Biochemist: The target is [ribosomal protein bS18]-alanine N-acetyltransferase from Cellvibrionales: MHFRTMQSGDLDAVAEIESLVSPVPWPQTQFIDSIKNHHAKVLEYSSGVFGYAIYSIQLDQAELLNLAIEPKSQGSGWGRRLLRLVLEGLPAKVEKLFLDVRVSNFRAIRLYHSFRFEQIGEREGYYGTSNGTVRENALVMCCDISKLKPI

The starting minibinder is: MPLNPAEVAELEREIERFVAEALALSADEFQRRFDRLFDLATEGVDDLEIKMRLVGRLLAAERRYDDAQERRRP

The predicted pose of the binder on its target:
């Protein structure tokens, strides 16, 4: 298993996973932008890329912009492992990690809760849905990295 | 297959019983009961407001359980 920087050659695999896991997938142009402007990482195994994370850092704060595991690898703890790798890779100066998550994404919310993320807000109608006229709220969550306990 | 209203009410009672008993459970018993109730709440309940309430109860219990386990380490 390799956790490595996302490259342009990964884009087809990443876009395929995104289309399977997101009701409104990021366009490929957003992944291209993230390779240039964010910290974009992939999880890779002998069978290829099976997960990715994208995050940004501003001073003492970071934001998790996207995190995904391909459907056939879900339920095996890879989401937890991927988030741990992201957190371990953050510079020591980073004190807080923020994210937005669909209110209906209960498995992701549970994952974030297990890393001591707390809901700090809610954004009404933040997310589109596959029904183009229906919107979904986001929970805004924050982790105080200094309070995480090693396992 | 969504749970009917009587089944949802029973799930709510099961969750409250679990929450009341949780700190006394072994780690394996906690995980098994938690996972079953979490799956029932997320997959079996149609009403988003009810889902959010039930999931919130379960997550709060998990955090309390985890905190109690850490206090046992010293």
């Amino acid at each position: 298993m390799h956790f490595r920087t996302m490259q342009s050659g990964d884009l087809d695999a990443v876009a395929e996973i995104e289309s399977l896991v997101s009701p409104v997938p990021w366009p490929q142009t957003q992944f291209i932008d993230s390779i240039k402007n964010h910290h974009a990482k992939v999880l890779e195994y002998s069978s290829g890329v099976f997960g990715y994370a994208i995050y940004s850092i501003q001073l003492d704060q970071a934001e998790l912009l996207n995190l995904a595991i391909e459907p056939k690898s879900q339920g095996s703890g890879w989401g937890r492992r991927l988030l741990r790798l992201v957190l371990e890779g953050l510079p020591a100066k980073v004190e807080k990690l923020f994210l937005d998550v669909r209110v209906s994404n209960f498995r992701a919310i549970r994952l974030y809760h297990s890393f001591r993320f707390e809901q700090i807000g809610e954004r009404e109608g933040y997310y589109g849905t596959s029904n183009g006229t229906v919107r979904e709220n986001a929970l805004v969550m924050c982790c105080d990295i200094s309070k995480l306990k090693p396992i | 297959m969504p749970l009917n209203p009587a089944e949802v009410a029973e799930l709510e009672r099961e969750i409250e019983r679990f929450v009341a008993e949780a700190l006394a459970l072994s780690a394996d018993e906690f995980q098994r009961r938690f996972d079953r109730l979490f799956d029932l709440a997320t997959e079996g309940v149609d009403d988003l407001e009810i889902k959010m309430r039930l999931v919130g109860r379960l997550l709060a219990a998990e955090r309390r359980y985890d905190d109690a386990q850490e206090r046992r380490r010293p």

Structural biologist: Nothing here is measured; every structure and outcome is a computed prediction.

Biochemist: What does K51D do to the binder?

Structural biologist: It scores below the starting design, which remains our reference, the best design so far. K51, in helix 3, lies against the target's F106, whereas the variant has no reliably predicted placement. Lysine's long hydrocarbon stem can cover an aromatic ring, and aspartate is probably too short and polar to do so.

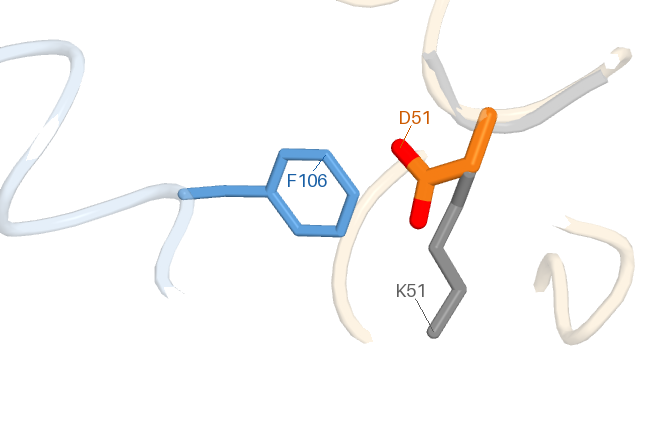
K51D beside the target's F106, with the variant laid onto the earlier design's pose, the old side chain gray, the new one orange and the target blue. Throughout, dashed lines are the polar contacts of just the one model drawn; the text goes by what most predictions agree on, which may be fewer bonds.

Biochemist: How does E43N+R63G compare?

Structural biologist: This pair also scores below the reference, and its position on the target is uncertain. In the reference, E43 in helix 2 forms a salt bridge with the target's R107. R63 in helix 3 hydrogen-bonds to the target's H113 side chain and the backbone of H113 and F117, and pairs with E118. Asparagine has no charge and glycine no side chain, so either edit could be responsible.

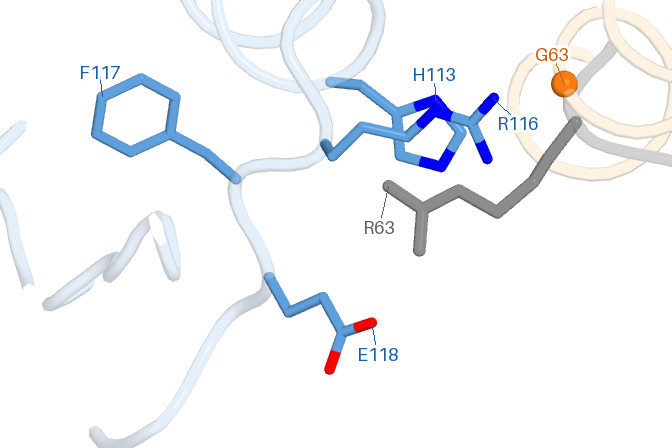
R63G with the target's H113, R116, F117 and E118.

Biochemist: And R64E, one position along?

Structural biologist: It scores far above the reference and takes its place. Neither arginine nor glutamate at this helix 3 position touches the target consistently, so contacts don't explain the gain. The charge reversal might suit a target patch rich in arginine, or might steady the binder's own fold.

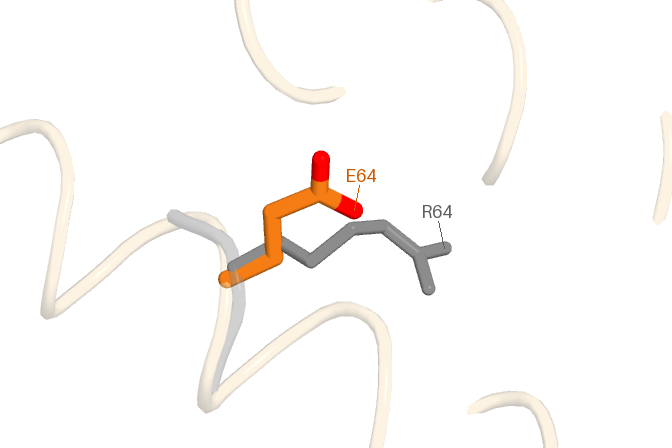
R64E, with no target residue near enough to be drawn.

Biochemist: With E64 in place, what happens with L59G?

Structural biologist: The variant falls far below the reference. L59, in helix 3, nestles against the target's R110 and H113, and with glycine the model finds no convincing arrangement for the complex. Removing leucine probably leaves a hollow in the interface, and glycine also tends to loosen helices.

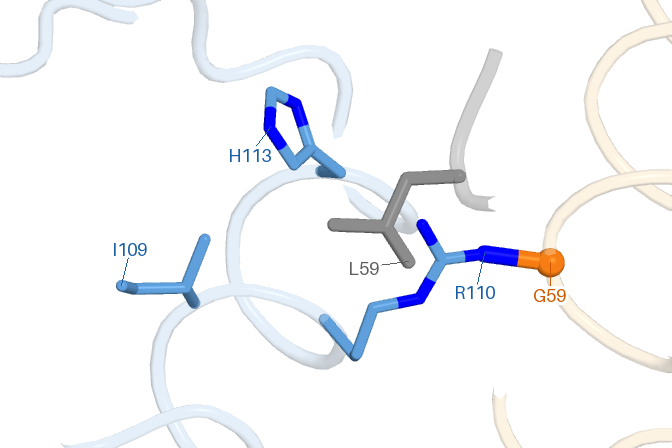
L59G with the target's I109, R110 and H113.

Biochemist: What about L54H+G56A?

Structural biologist: That scores above the reference, so both edits carry forward. These helix 3 positions make no lasting contact with the target before or after. Elsewhere, the binder's L59 gains a backbone hydrogen bond to the target's H113, while E62 loses its salt bridge to the target's R110. Alanine may firm up the helix, but its effect can't be separated from the histidine's.

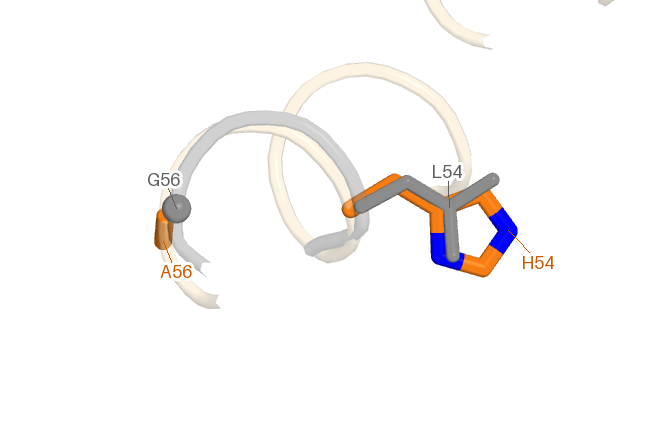
L54H and G56A, with no target residue close enough to show.

Biochemist: How does L59M fare?

Structural biologist: It comes in below the reference. Methionine still meets the target's R110 and H113 and reaches I109 too, and the binder's E62 regains its salt bridge. However, the backbone hydrogen bond to H113 goes, as does the contact between the binder's M52 and the target's V103. Compact, branched leucine may fit better than a longer, more flexible chain.

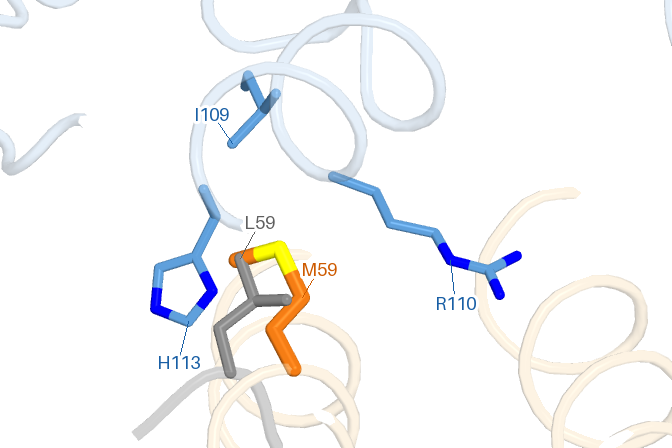
L59M among the target's I109, R110 and H113.

Biochemist: What comes of F38K+R73K?

Structural biologist: It scores far below the reference, with no dependable docking predicted. In the reference, F38 in helix 2 rests against the target's F106 and R110, while R73 in helix 3 has no regular contact. Replacing an aromatic ring with a positive charge beside an arginine is the likelier cause, though neither edit appears alone.

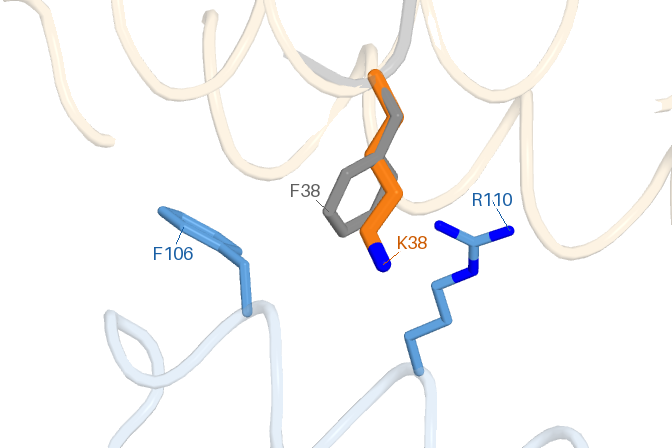
F38K near the target's F106 and R110, with the variant superposed on the earlier design's pose.

Biochemist: And D67G?

Structural biologist: The score is below the reference's. D67, in helix 3, forms a salt bridge with the target's R116, and glycine keeps no hold on the target. The lost charge pair is a plausible cause, perhaps along with a floppier helix.

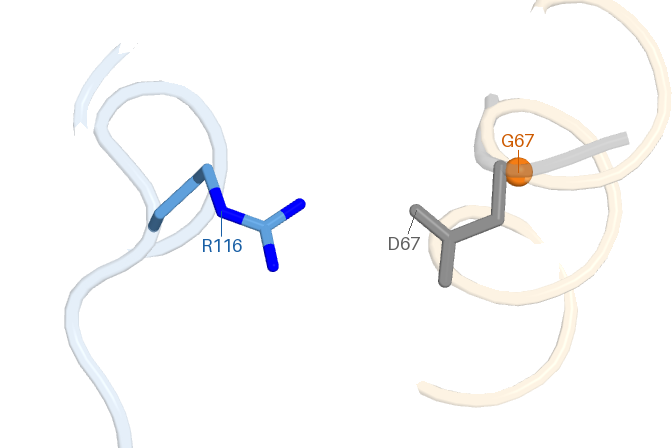
D67G next to the target's R116.

Biochemist: Where does L59Q land?

Structural biologist: Far below the reference. Leucine's contacts with the target's R110 and H113 give way to a complex the model can't settle on. Glutamine is similar in size but polar. Together with glycine and methionine, this suggests the position needs nonpolar bulk, preferably in leucine's shape.

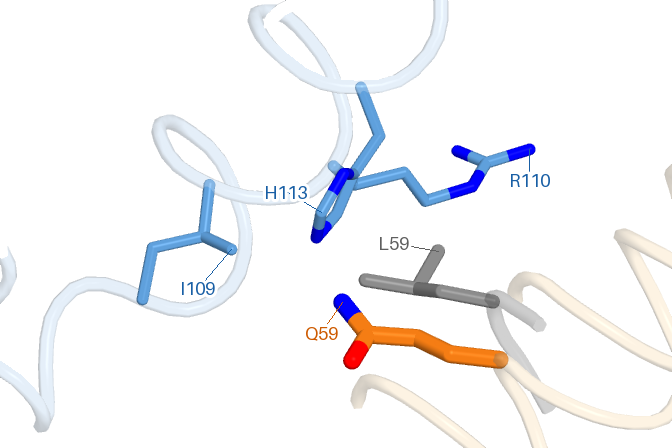
L59Q with the target's I109, R110 and H113.

Biochemist: What is the result for R63L+D67E?

Structural biologist: It scores far below the reference. Leucine at 63 only grazes the target's H113 and R116, and arginine's hydrogen bonds and salt bridge to E118 disappear. Glutamate at 67 keeps the negative charge, yet the bridge to R116 is lost. These neighbors in helix 3 may depend on exact reach as well as charge, but I can't divide the blame.

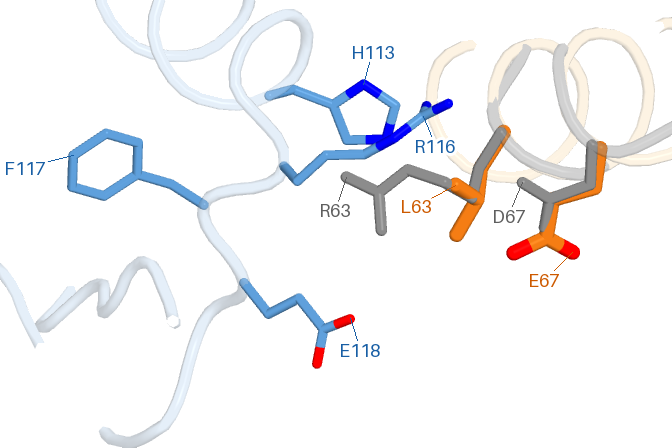
R63L and D67E with the target's H113, R116, F117 and E118.

Biochemist: What about Q31E+E62L?

Structural biologist: That scores level with the reference and isn't kept. Q31, in helix 2, brushes the target's R110, and glutamate there has no consistent contact. E62, in helix 3, lightly touches the target's R110 and H113, and leucine retains only the touch on H113. Little seems to be at stake, unless the effects cancel.

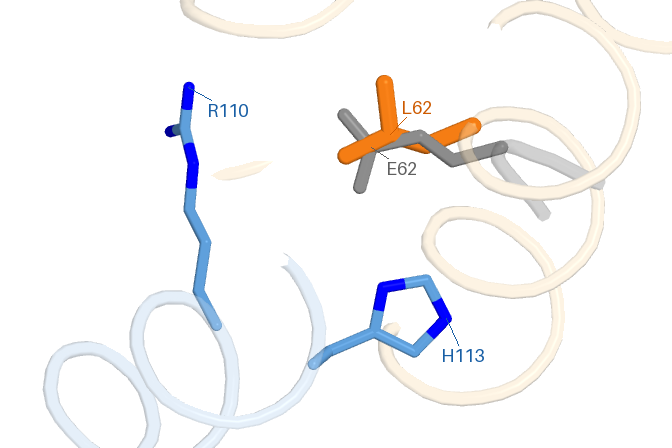
E62L beside the target's R110 and H113.

Biochemist: And E62K?

Structural biologist: This one scores below the reference. Lysine settles against the target's H113 more fully than glutamate does, but the binder's R63 loses its hydrogen bond to that histidine's side chain. Since the variant with neutral leucine holds level, the trouble may be a positive charge near the target's R110, or competition with R63.

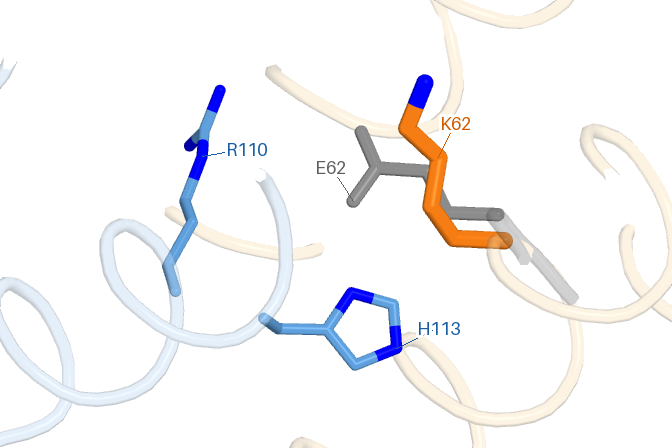
E62K beside the target's R110 and H113.

Biochemist: How does Q31E+M52Q do?

Structural biologist: It scores above the reference and becomes the new one. Position 31 again gives up its faint touch on the target's R110. In helix 3, M52 contacts the target's V103 and F106, whereas glutamine keeps only F106. The binder's E62 recovers its bridge to R110, while L48 loses contact with the target's S104 and L59 loses its backbone hydrogen bond. These shifts don't clearly explain the gain, and neither edit is tested alone.

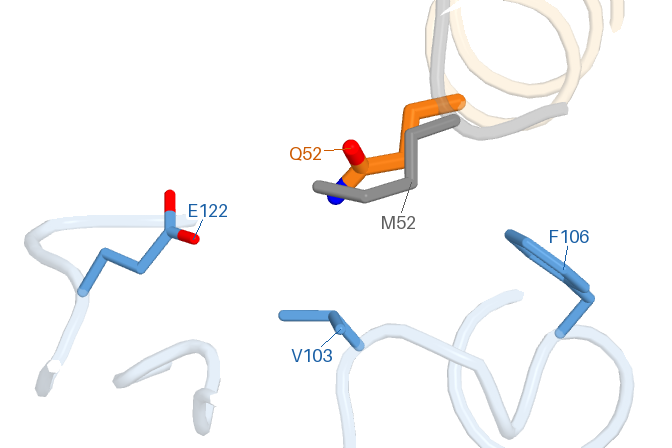
M52Q with the target's V103, F106 and E122.

Biochemist: From there, what does E31S+F34W give?

Structural biologist: A score below the reference. Position 31 stays out of regular contact. Tryptophan at 34, also in helix 2, leans on the target's R110 as phenylalanine does, and the binder's L48 regains the target's S104. No lost contact accounts for the drop; the larger ring may fit less well, or the negative charge at 31 may help from a distance.

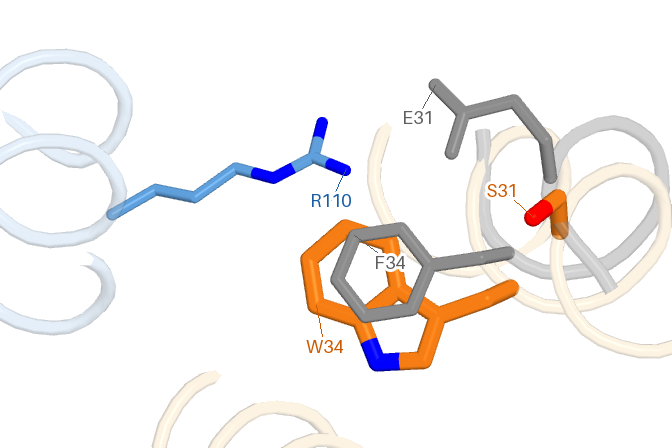
F34W and E31S with the target's R110.

Biochemist: What about D47S+Y65H?

Structural biologist: It scores about even with the reference, which stays. Position 47 is in a binder loop and 65 in helix 3. Neither engages the target with the old or new side chain, which may be why a lost charge and a smaller ring are tolerated.

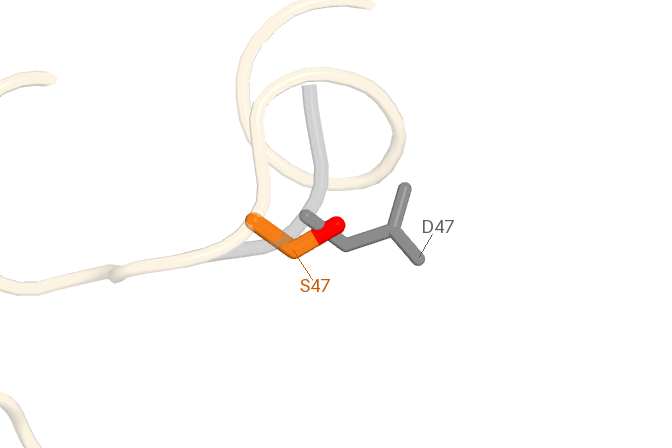
D47S, with no target residue within drawing range.

Biochemist: And D46P+R71A?

Structural biologist: The pair ties with the reference, more or less, and isn't adopted. D46 in the loop and R71 in helix 3 have no persistent target contact, nor do their replacements. Loops can often accommodate proline, and alanine suits a helix.

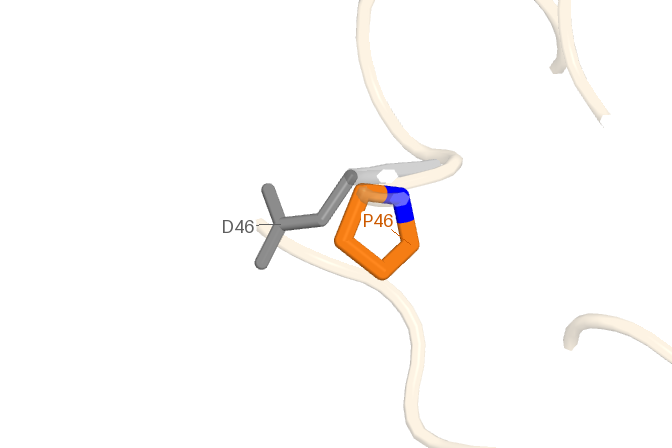
D46P, with no target residue nearby to draw.

Biochemist: How does N4T+E49P turn out?

Structural biologist: It scores neither clearly above nor below the reference, so nothing carries forward. Position 4, in a loop, and position 49, in helix 3, stay out of steady contact with the target. Proline often breaks helices, but 49 is near this helix's start, where it is usually easier to accept.

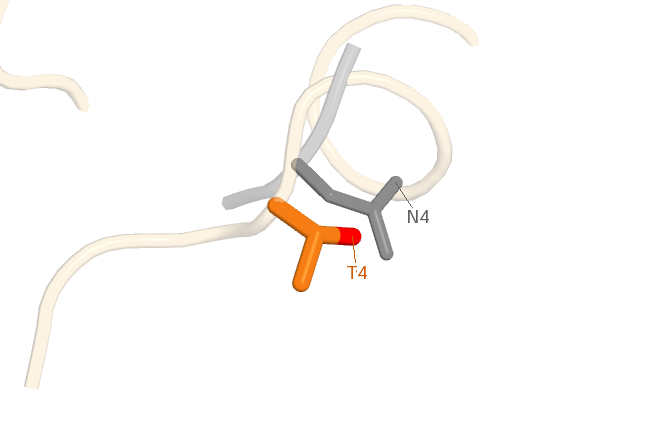
N4T, with no target residue close enough to appear.

Biochemist: Which design is best overall?

Structural biologist: The one carrying Q31E+M52Q+L54H+G56A+R64E, which scores far above the start and has a confidently predicted interface. Its sequence is: MPLNPAEVAELEREIERFVAEALALSADEFERRFDRLFDLATEGVDDLEIKQRHVARLLAAEREYDDAQERRRP

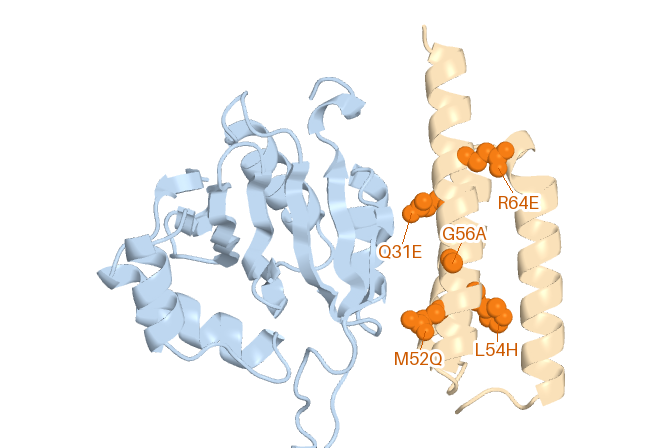
The whole final complex, with the target pale blue, the binder pale orange and side chains that differ from the start as orange spheres.

Biochemist: So what does this target want from a binder?

Structural biologist: The predictions favor nonpolar packing around the target's helical F106, R110 and H113, with complementary charges alongside. The binder's F38, T42, K51, Q52 and V55 surround F106, and the aromatic F34 and F38 lie against R110. Leucine is preferred at 59, against R110 and H113. Arginine at 63 supplies the length and hydrogen-bond donors to reach H113, F117 and E118.

Acidic binder residues meet the target's positive charges: D35 and E62 pair with R110, D39 with R107, D67 with R116, and E70 with K149. Of these, only 62 and 67 are probed, and the bridge from 62 seems dispensable. Away from direct contact, glutamate is strongly favored over arginine at 64, and H54 with A56 helps as a pair.

The predictions argue against aspartate at 51, glycine, glutamine or methionine at 59, lysine at 62 and glycine at 67. Paired edits also suggest avoiding lysine at 38 and keeping arginine at 63.